Student: The target is a 2'-phosphotransferase from Pentapetalae. Its site mixes arginines and histidines with greasy methionines and exposed loop backbone. How can a binder cover the greasy parts and still satisfy the polar ones?

The target sequence is: MSPEEAPVCVHGTYRKNLESILASGLKRMNRMHLHFSCGLPTDGMRRDVNLLIFLDIKKALEDGIAFYISDNKVILTEGVDGVVPVDYFQKIESWPSRQPIPF

The starting design, a 94-residue minibinder, is: SRLRREMRALAREQRALLRRMKRRKREELRRARSPREREEIYRLYAKMGYAFDAFVGGYDEPAYAHGVSPEAAFYALRRAMRTPEFRAFRRRIR

Tutor: Compare each mutant with the running best, initially that design. Every structure and outcome here is a model's prediction, plausible but unverified by measurement.

Student: Binder Arg26 lies near target Arg28, Glu61 pairs with target Arg31, and Ala63 touches target Tyr14. Should I expect Arg26→Met/Glu61→Ser/Ala63→Thr to boost binding?

Tutor: No, expect a decline, with no reliable placement on the target. Losing the salt bridge may outweigh any relief of repulsion, but the swaps cannot be separated.

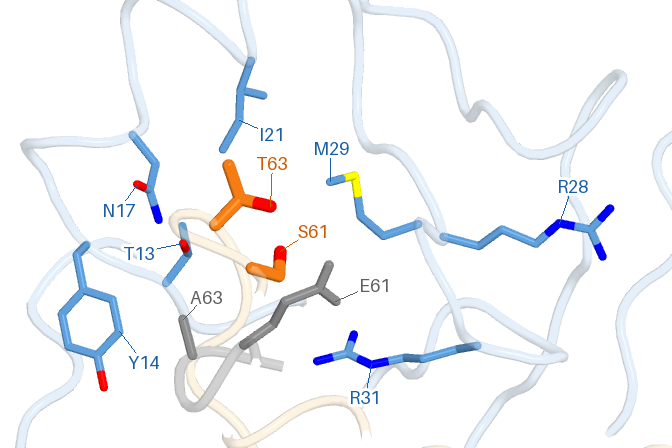
Ala63→Thr and Glu61→Ser, overlaid on the earlier pose near target Tyr14 and Arg31, with old side chains gray, new ones orange and target residues blue. In every panel, a dashed line is a polar contact in that particular model; a bond that most other predictions lack is treated as absent in the text.

Student: Ala63 touches target Tyr14, and His66, in the same binder loop, touches target His35. Is complex formation favoured by Ala63→Lys/His66→Tyr?

Tutor: It is predicted to be about unaffected, so the start stays. Lys63 contacts target Thr13 and Asn17, while Tyr66 still meets target His35, one ring apparently standing in for another.

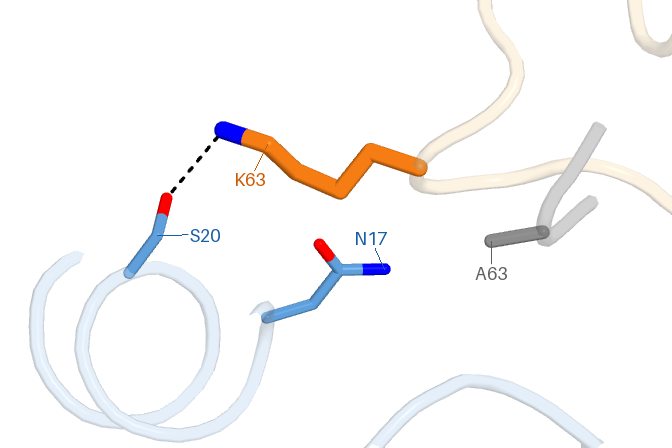
Ala63→Lys near target Asn17 and Ser20, with the old binder overlaid on the new pose.

Student: In binder helix 2, Tyr45 touches target Met32, Tyr50 hydrogen-bonds to target Asn72, and Asp60 grazes target Asn30. Which way does binding move with Tyr45→Ile/Tyr50→Phe/Asp60→Glu?

Tutor: Sharply downward, in the prediction, and no convincing complex forms. Phenylalanine lacks the hydrogen-bonding hydroxyl and isoleucine the broad ring; either loss could contribute.

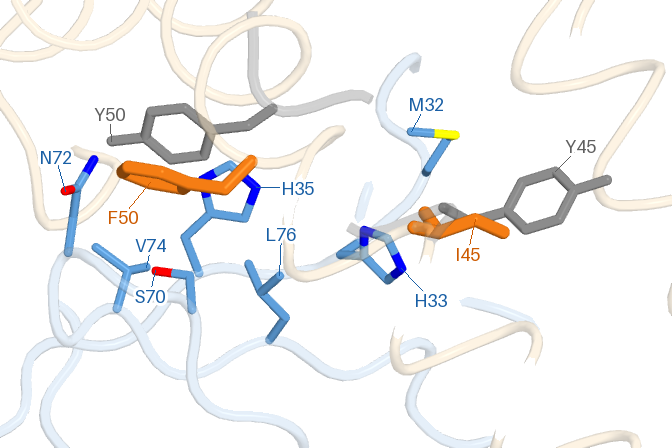
Tyr50→Phe and Tyr45→Ile near target Met32, His35 and Asn72.

Student: Tyr50 also leans on target His35, while binder loop residue Val68 has no lasting partner. Should I expect a boost from Tyr50→Glu/Val68→Pro?

Tutor: Yes, a large boost is predicted, and this becomes the running best. Glu50 hydrogen-bonds to both Ser70 and Asn72 of the target, whose donors plausibly suit a carboxylate. Pro68 only brushes target Arg46, but binder Ala65 gains a backbone hydrogen bond to that residue. Either swap could be helping.

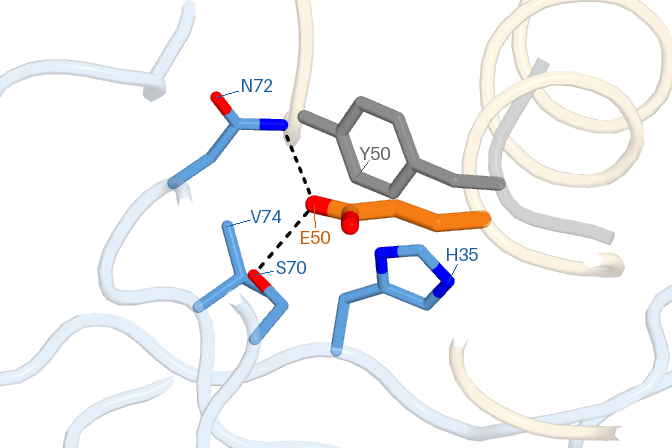
Tyr50→Glu near target His35, Ser70 and Asn72.

Student: Besides that Ala65 bond, binder His66 now bonds to target His11 and Gly12, and Arg15 in helix 1 skims target Asn30. Does Arg15→Tyr/Ala65→His/His66→Val favour or disfavour the complex?

Tutor: Neither, by the model, so it is not kept. Tyr15 rests on target Asn30, His65 bonds to target Arg31, and Val66 touches target Gly12. Losing the Glu61 salt bridge may offset the gains.

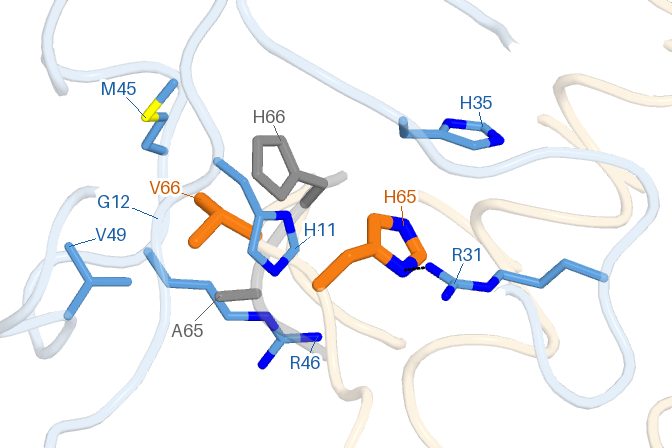
His66→Val and Ala65→His near target His11, Gly12, Arg31 and Arg46.

Student: Glu50 holds target Ser70 and Asn72, while binder Gly57 grazes target Arg31 and Glu61 pairs with it. What direction does Glu50→Ala/Gly57→Ala/Glu61→Asp take?

Tutor: Predicted binding falls steeply. Asp61 keeps the salt bridge and Ala57 remains marginal, but Ala50 loses both hydrogen bonds, making it the likeliest cause.

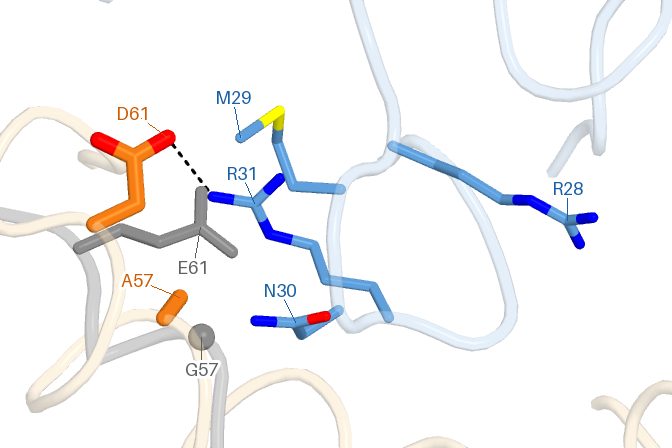
Glu61→Asp and Gly57→Ala near target Met29 and Arg31.

Student: Binder Asp53, in helix 2, hydrogen-bonds to target His35 and the backbone of target Met32 and His33. Should Asp53→Val boost binding?

Tutor: No, expect a severe decline, with no dependable pose. Valine's side chain cannot accept hydrogen bonds, so it probably strands the polar groups that aspartate satisfies.

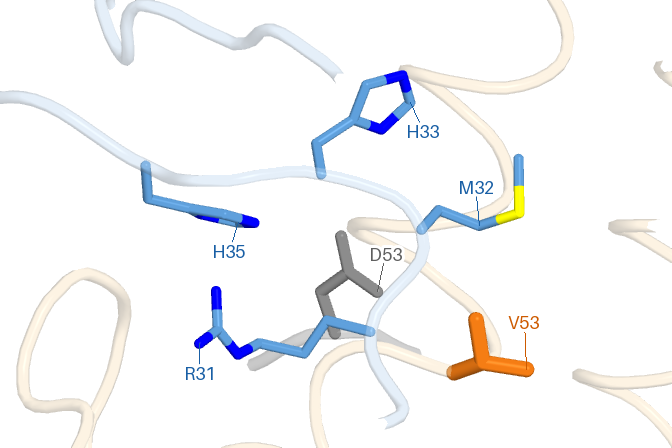
Asp53→Val, overlaid on the earlier pose near target Met32, His33 and His35.

Student: Tyr64, in the binder loop, lies against target Arg31 and bonds to target His35. Is the complex favoured or disfavoured by Tyr64→Arg?

Tutor: Disfavoured, the model suggests. Arg64 puts a positive charge beside target Arg31, probably replacing useful contacts with repulsion.

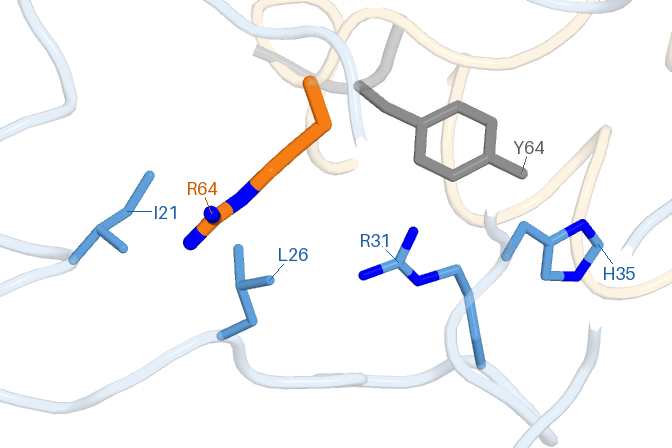
Tyr64→Arg near target Arg31 and His35.

Student: Binder Leu18, in helix 1, touches target Met32, and Glu50 and Asp53 make the hydrogen bonds already described. Which way does Leu18→Ala/Glu50→Trp/Asp53→Phe send binding?

Tutor: Far downward, as modelled, leaving no trustworthy pose. Bulky rings replace both carboxylates, which probably dismantles their hydrogen bonds, though trimming the leucine may also matter.

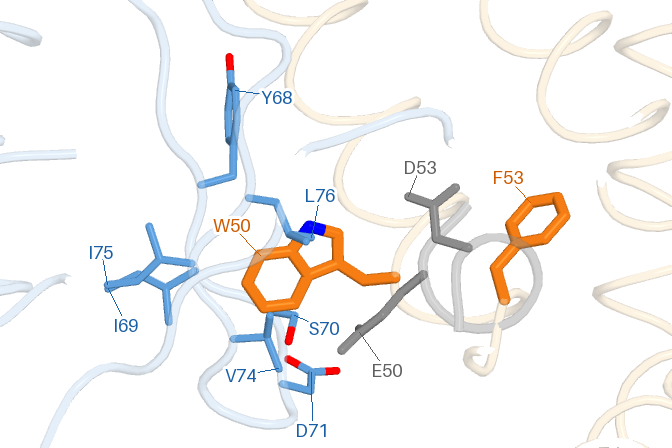
Glu50→Trp and Asp53→Phe, overlaid on the earlier pose with target Tyr68, Ser70 and Leu76.

Student: Binder Lys22, in helix 1, sits near the like charge of target Arg28 and bonds to the target backbone from Met29 to Arg31. Should I expect Lys22→Val to help?

Tutor: No, expect weaker binding. Val22 still touches target Arg28 and Met32, but the backbone bonds vanish. An amine among those carbonyls seems worth the nearby repulsion.

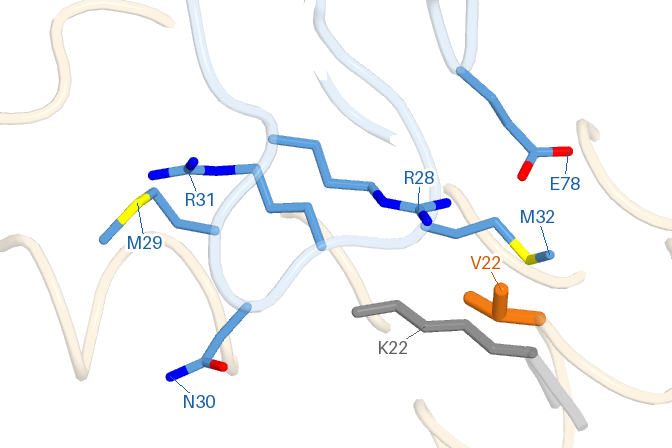
Lys22→Val beside the target loop from Arg28 to Met32.

Student: In the binder helices, Leu17 and Gly58 lack steady target partners, and Gly49 hardly reaches target Met32. Does Leu17→Phe/Gly49→Ala/Gly58→Ala favour the complex?

Tutor: It is predicted to, and all three enter the running best. Ala49 nestles against target Met32, Ala58 skims target Arg46, and Phe17 stays off the interface. Alanine may fill a gap and steady the helix better than glycine, but no swap earns sole credit.

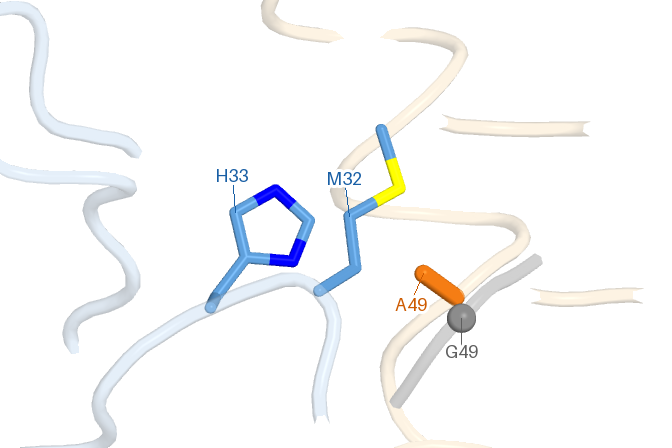
Gly49→Ala near target Met32 and His33.

Student: Binder Ala46, in helix 2, rests on target Tyr68. What direction does binding take with Ala46→His?

Tutor: Strongly downward, by prediction. His46 presses on target Ser70 and Leu76, and Glu50 loses its bond to that serine. The ring probably crowds this patch.

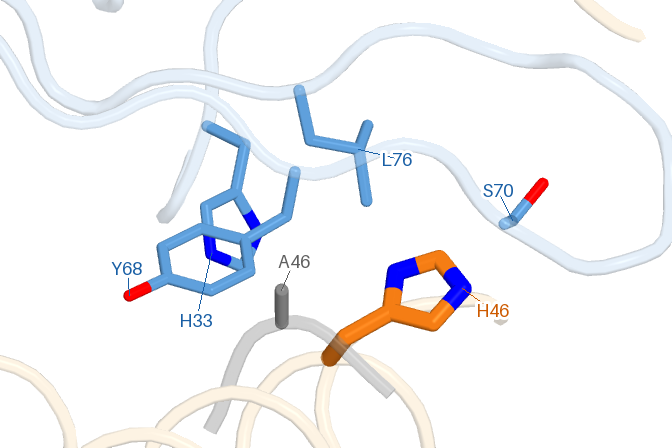
Ala46→His near target Tyr68, Ser70 and Leu76.

Student: With Ala46 on target Tyr68, and Lys25 of binder helix 1 salt-bridged to target Glu78, should I expect a boost from Lys25→Gly/Ala46→Gln?

Tutor: No, expect a large decline and no settled pose. Glycine removes the charge pair and may loosen the helix, while glutamine may crowd as histidine seems to.

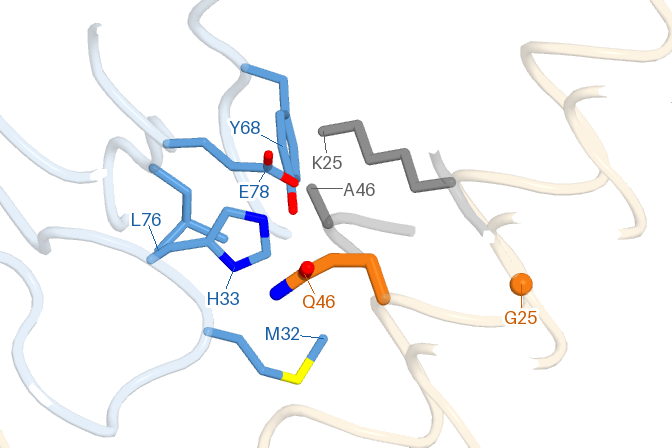
Ala46→Gln and Lys25→Gly near target Tyr68 and Glu78.

Student: Binder His66 now touches target His11, His35, Phe36 and Met45, and bonds to target Ser37. Is complex formation favoured or disfavoured by His66→Pro?

Tutor: Favoured in the model, so Pro66 joins the running best. It sits against target Gly12 and Val49, while binder Tyr64 gains target Ile21, Met29 and a bond to the Lys27 backbone. Proline may hold the loop in a better shape, despite losing the Glu61 salt bridge and some backbone bonds.

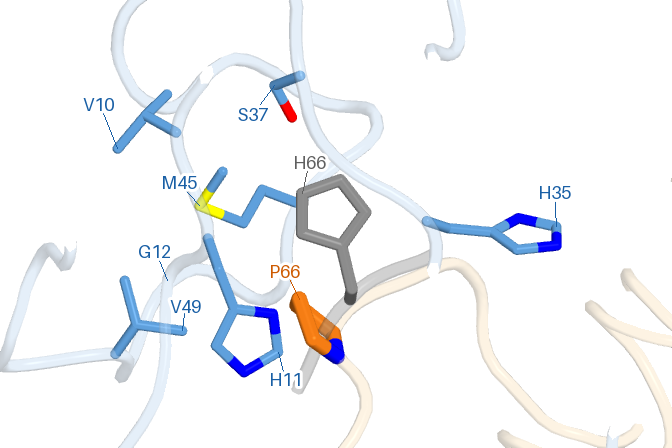
His66→Pro near target Gly12, His35 and Val49.

Student: Glu50 bonds to target Ser70 and Asn72 and now touches target Leu76. Which way does Glu50→Tyr alone move binding?

Tutor: Computed binding deteriorates greatly. Tyr50 meets target His35 and Val74 and keeps the Asn72 bond, but misses Ser70. This isolates glutamate's value, probably its ability to bridge both donors.

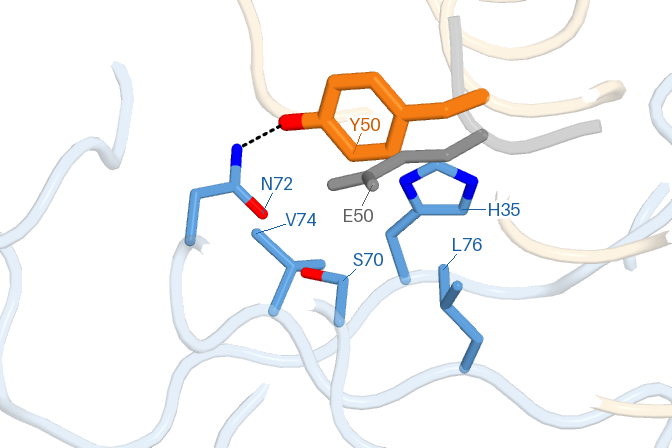
Glu50→Tyr near target Ser70, Asn72 and Val74.

Student: Binder Pro68 has no persistent target contact. Should Pro68→Gln boost binding?

Tutor: No, expect a decline. Gln68 merely brushes target Gly44, so its own contacts don't explain this. A few contacts elsewhere fade, perhaps because the loop is less rigid.

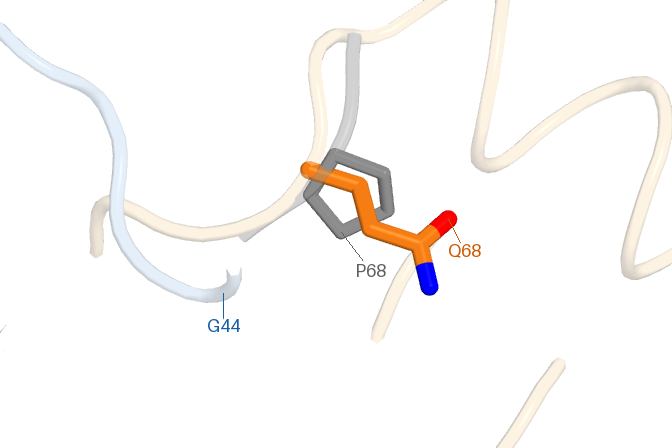
Pro68→Gln near target Gly44.

Student: In binder helix 2, Val56 touches target Asn30 and Gly57 grazes target Arg31. Does Val56→Asn/Gly57→Glu favour or disfavour the complex?

Tutor: It is predicted to disfavour it heavily. Asn56 bonds to the target's Asn30 backbone and Glu57 pairs with its Arg31, but the binder shifts, and Glu50 loses target Ser70 and Leu76. The new bonds apparently cost a better overall fit.

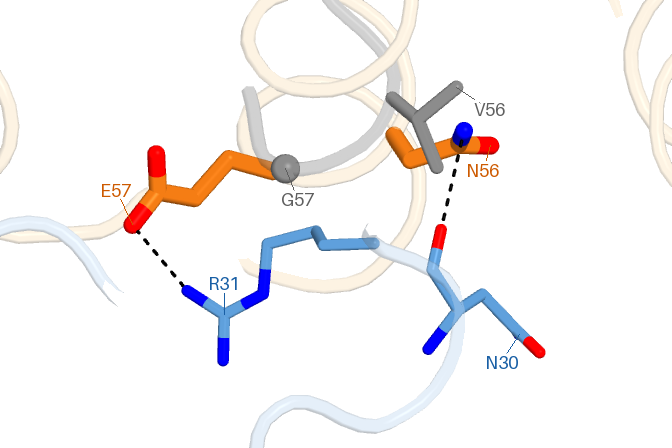
Val56→Asn and Gly57→Glu near target Asn30 and Arg31.

Student: Lys25 pairs with target Glu78, Ala63's backbone bonds to target Asn17, and Arg92 in binder helix 4 has no regular target partner. What direction does Lys25→Tyr/Ala63→Glu/Arg92→Glu take?

Tutor: Downward: expected binding weakens. Glu63 gains a salt bridge to target Lys16, but Tyr25 offers target Glu78 a neutral hydrogen bond in place of a charge pair. That trade may be responsible, though it is not isolated.

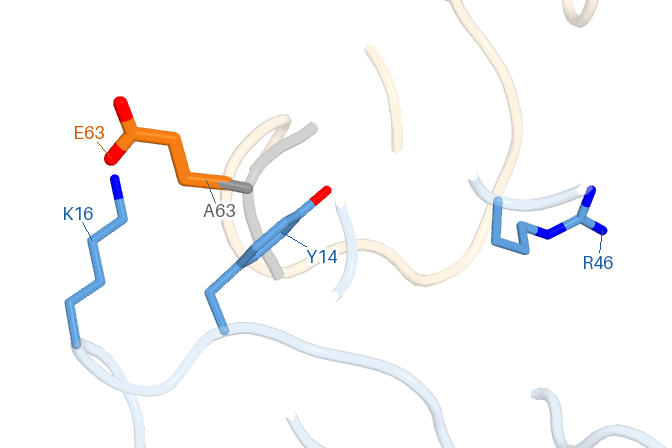
Ala63→Glu near target Tyr14, Lys16 and Arg46.

Student: Which design is best overall?

Tutor: The one carrying Leu17→Phe/Gly49→Ala/Tyr50→Glu/Gly58→Ala/His66→Pro/Val68→Pro. It is predicted to bind far better than the start, with a confidently modelled interface.

Its sequence is: SRLRREMRALAREQRAFLRRMKRRKREELRRARSPREREEIYRLYAKMAEAFDAFVGAYDEPAYAPGPSPEAAFYALRRAMRTPEFRAFRRRIR

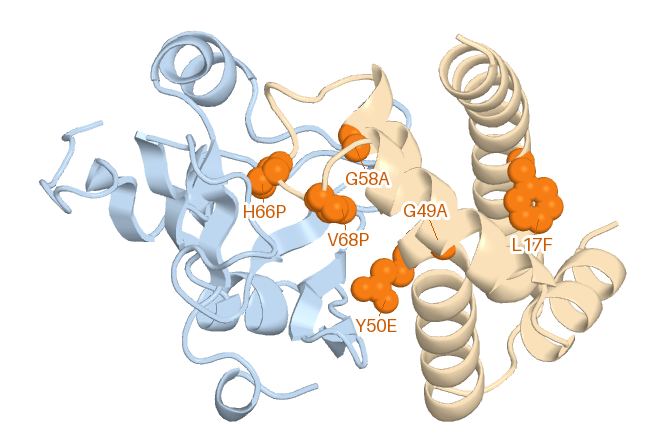
The whole final complex, with the target pale blue, the binder pale orange and side chains that differ from the start as orange spheres.

Student: What does this target want from a binder?

Tutor: The predictions favour two carboxylates on helix 2: Asp53 for target His35 and the neighbouring backbone, and Glu50 for target Ser70 and Asn72. On helix 1, they favour Lys22 for the target's loop backbone and probably Lys25 for target Glu78. Binder Met21, Tyr45 and Ala49 give target Met32 nonpolar cover, and Ala46 stays small against target Tyr68. The binder loop does best with Tyr64 and prolines at 66 and 68.

They argue against stripping those carboxylates or lysines, enlarging position 46, putting a positive charge at 64, or adding polar contacts that pull the binder away from target Ser70.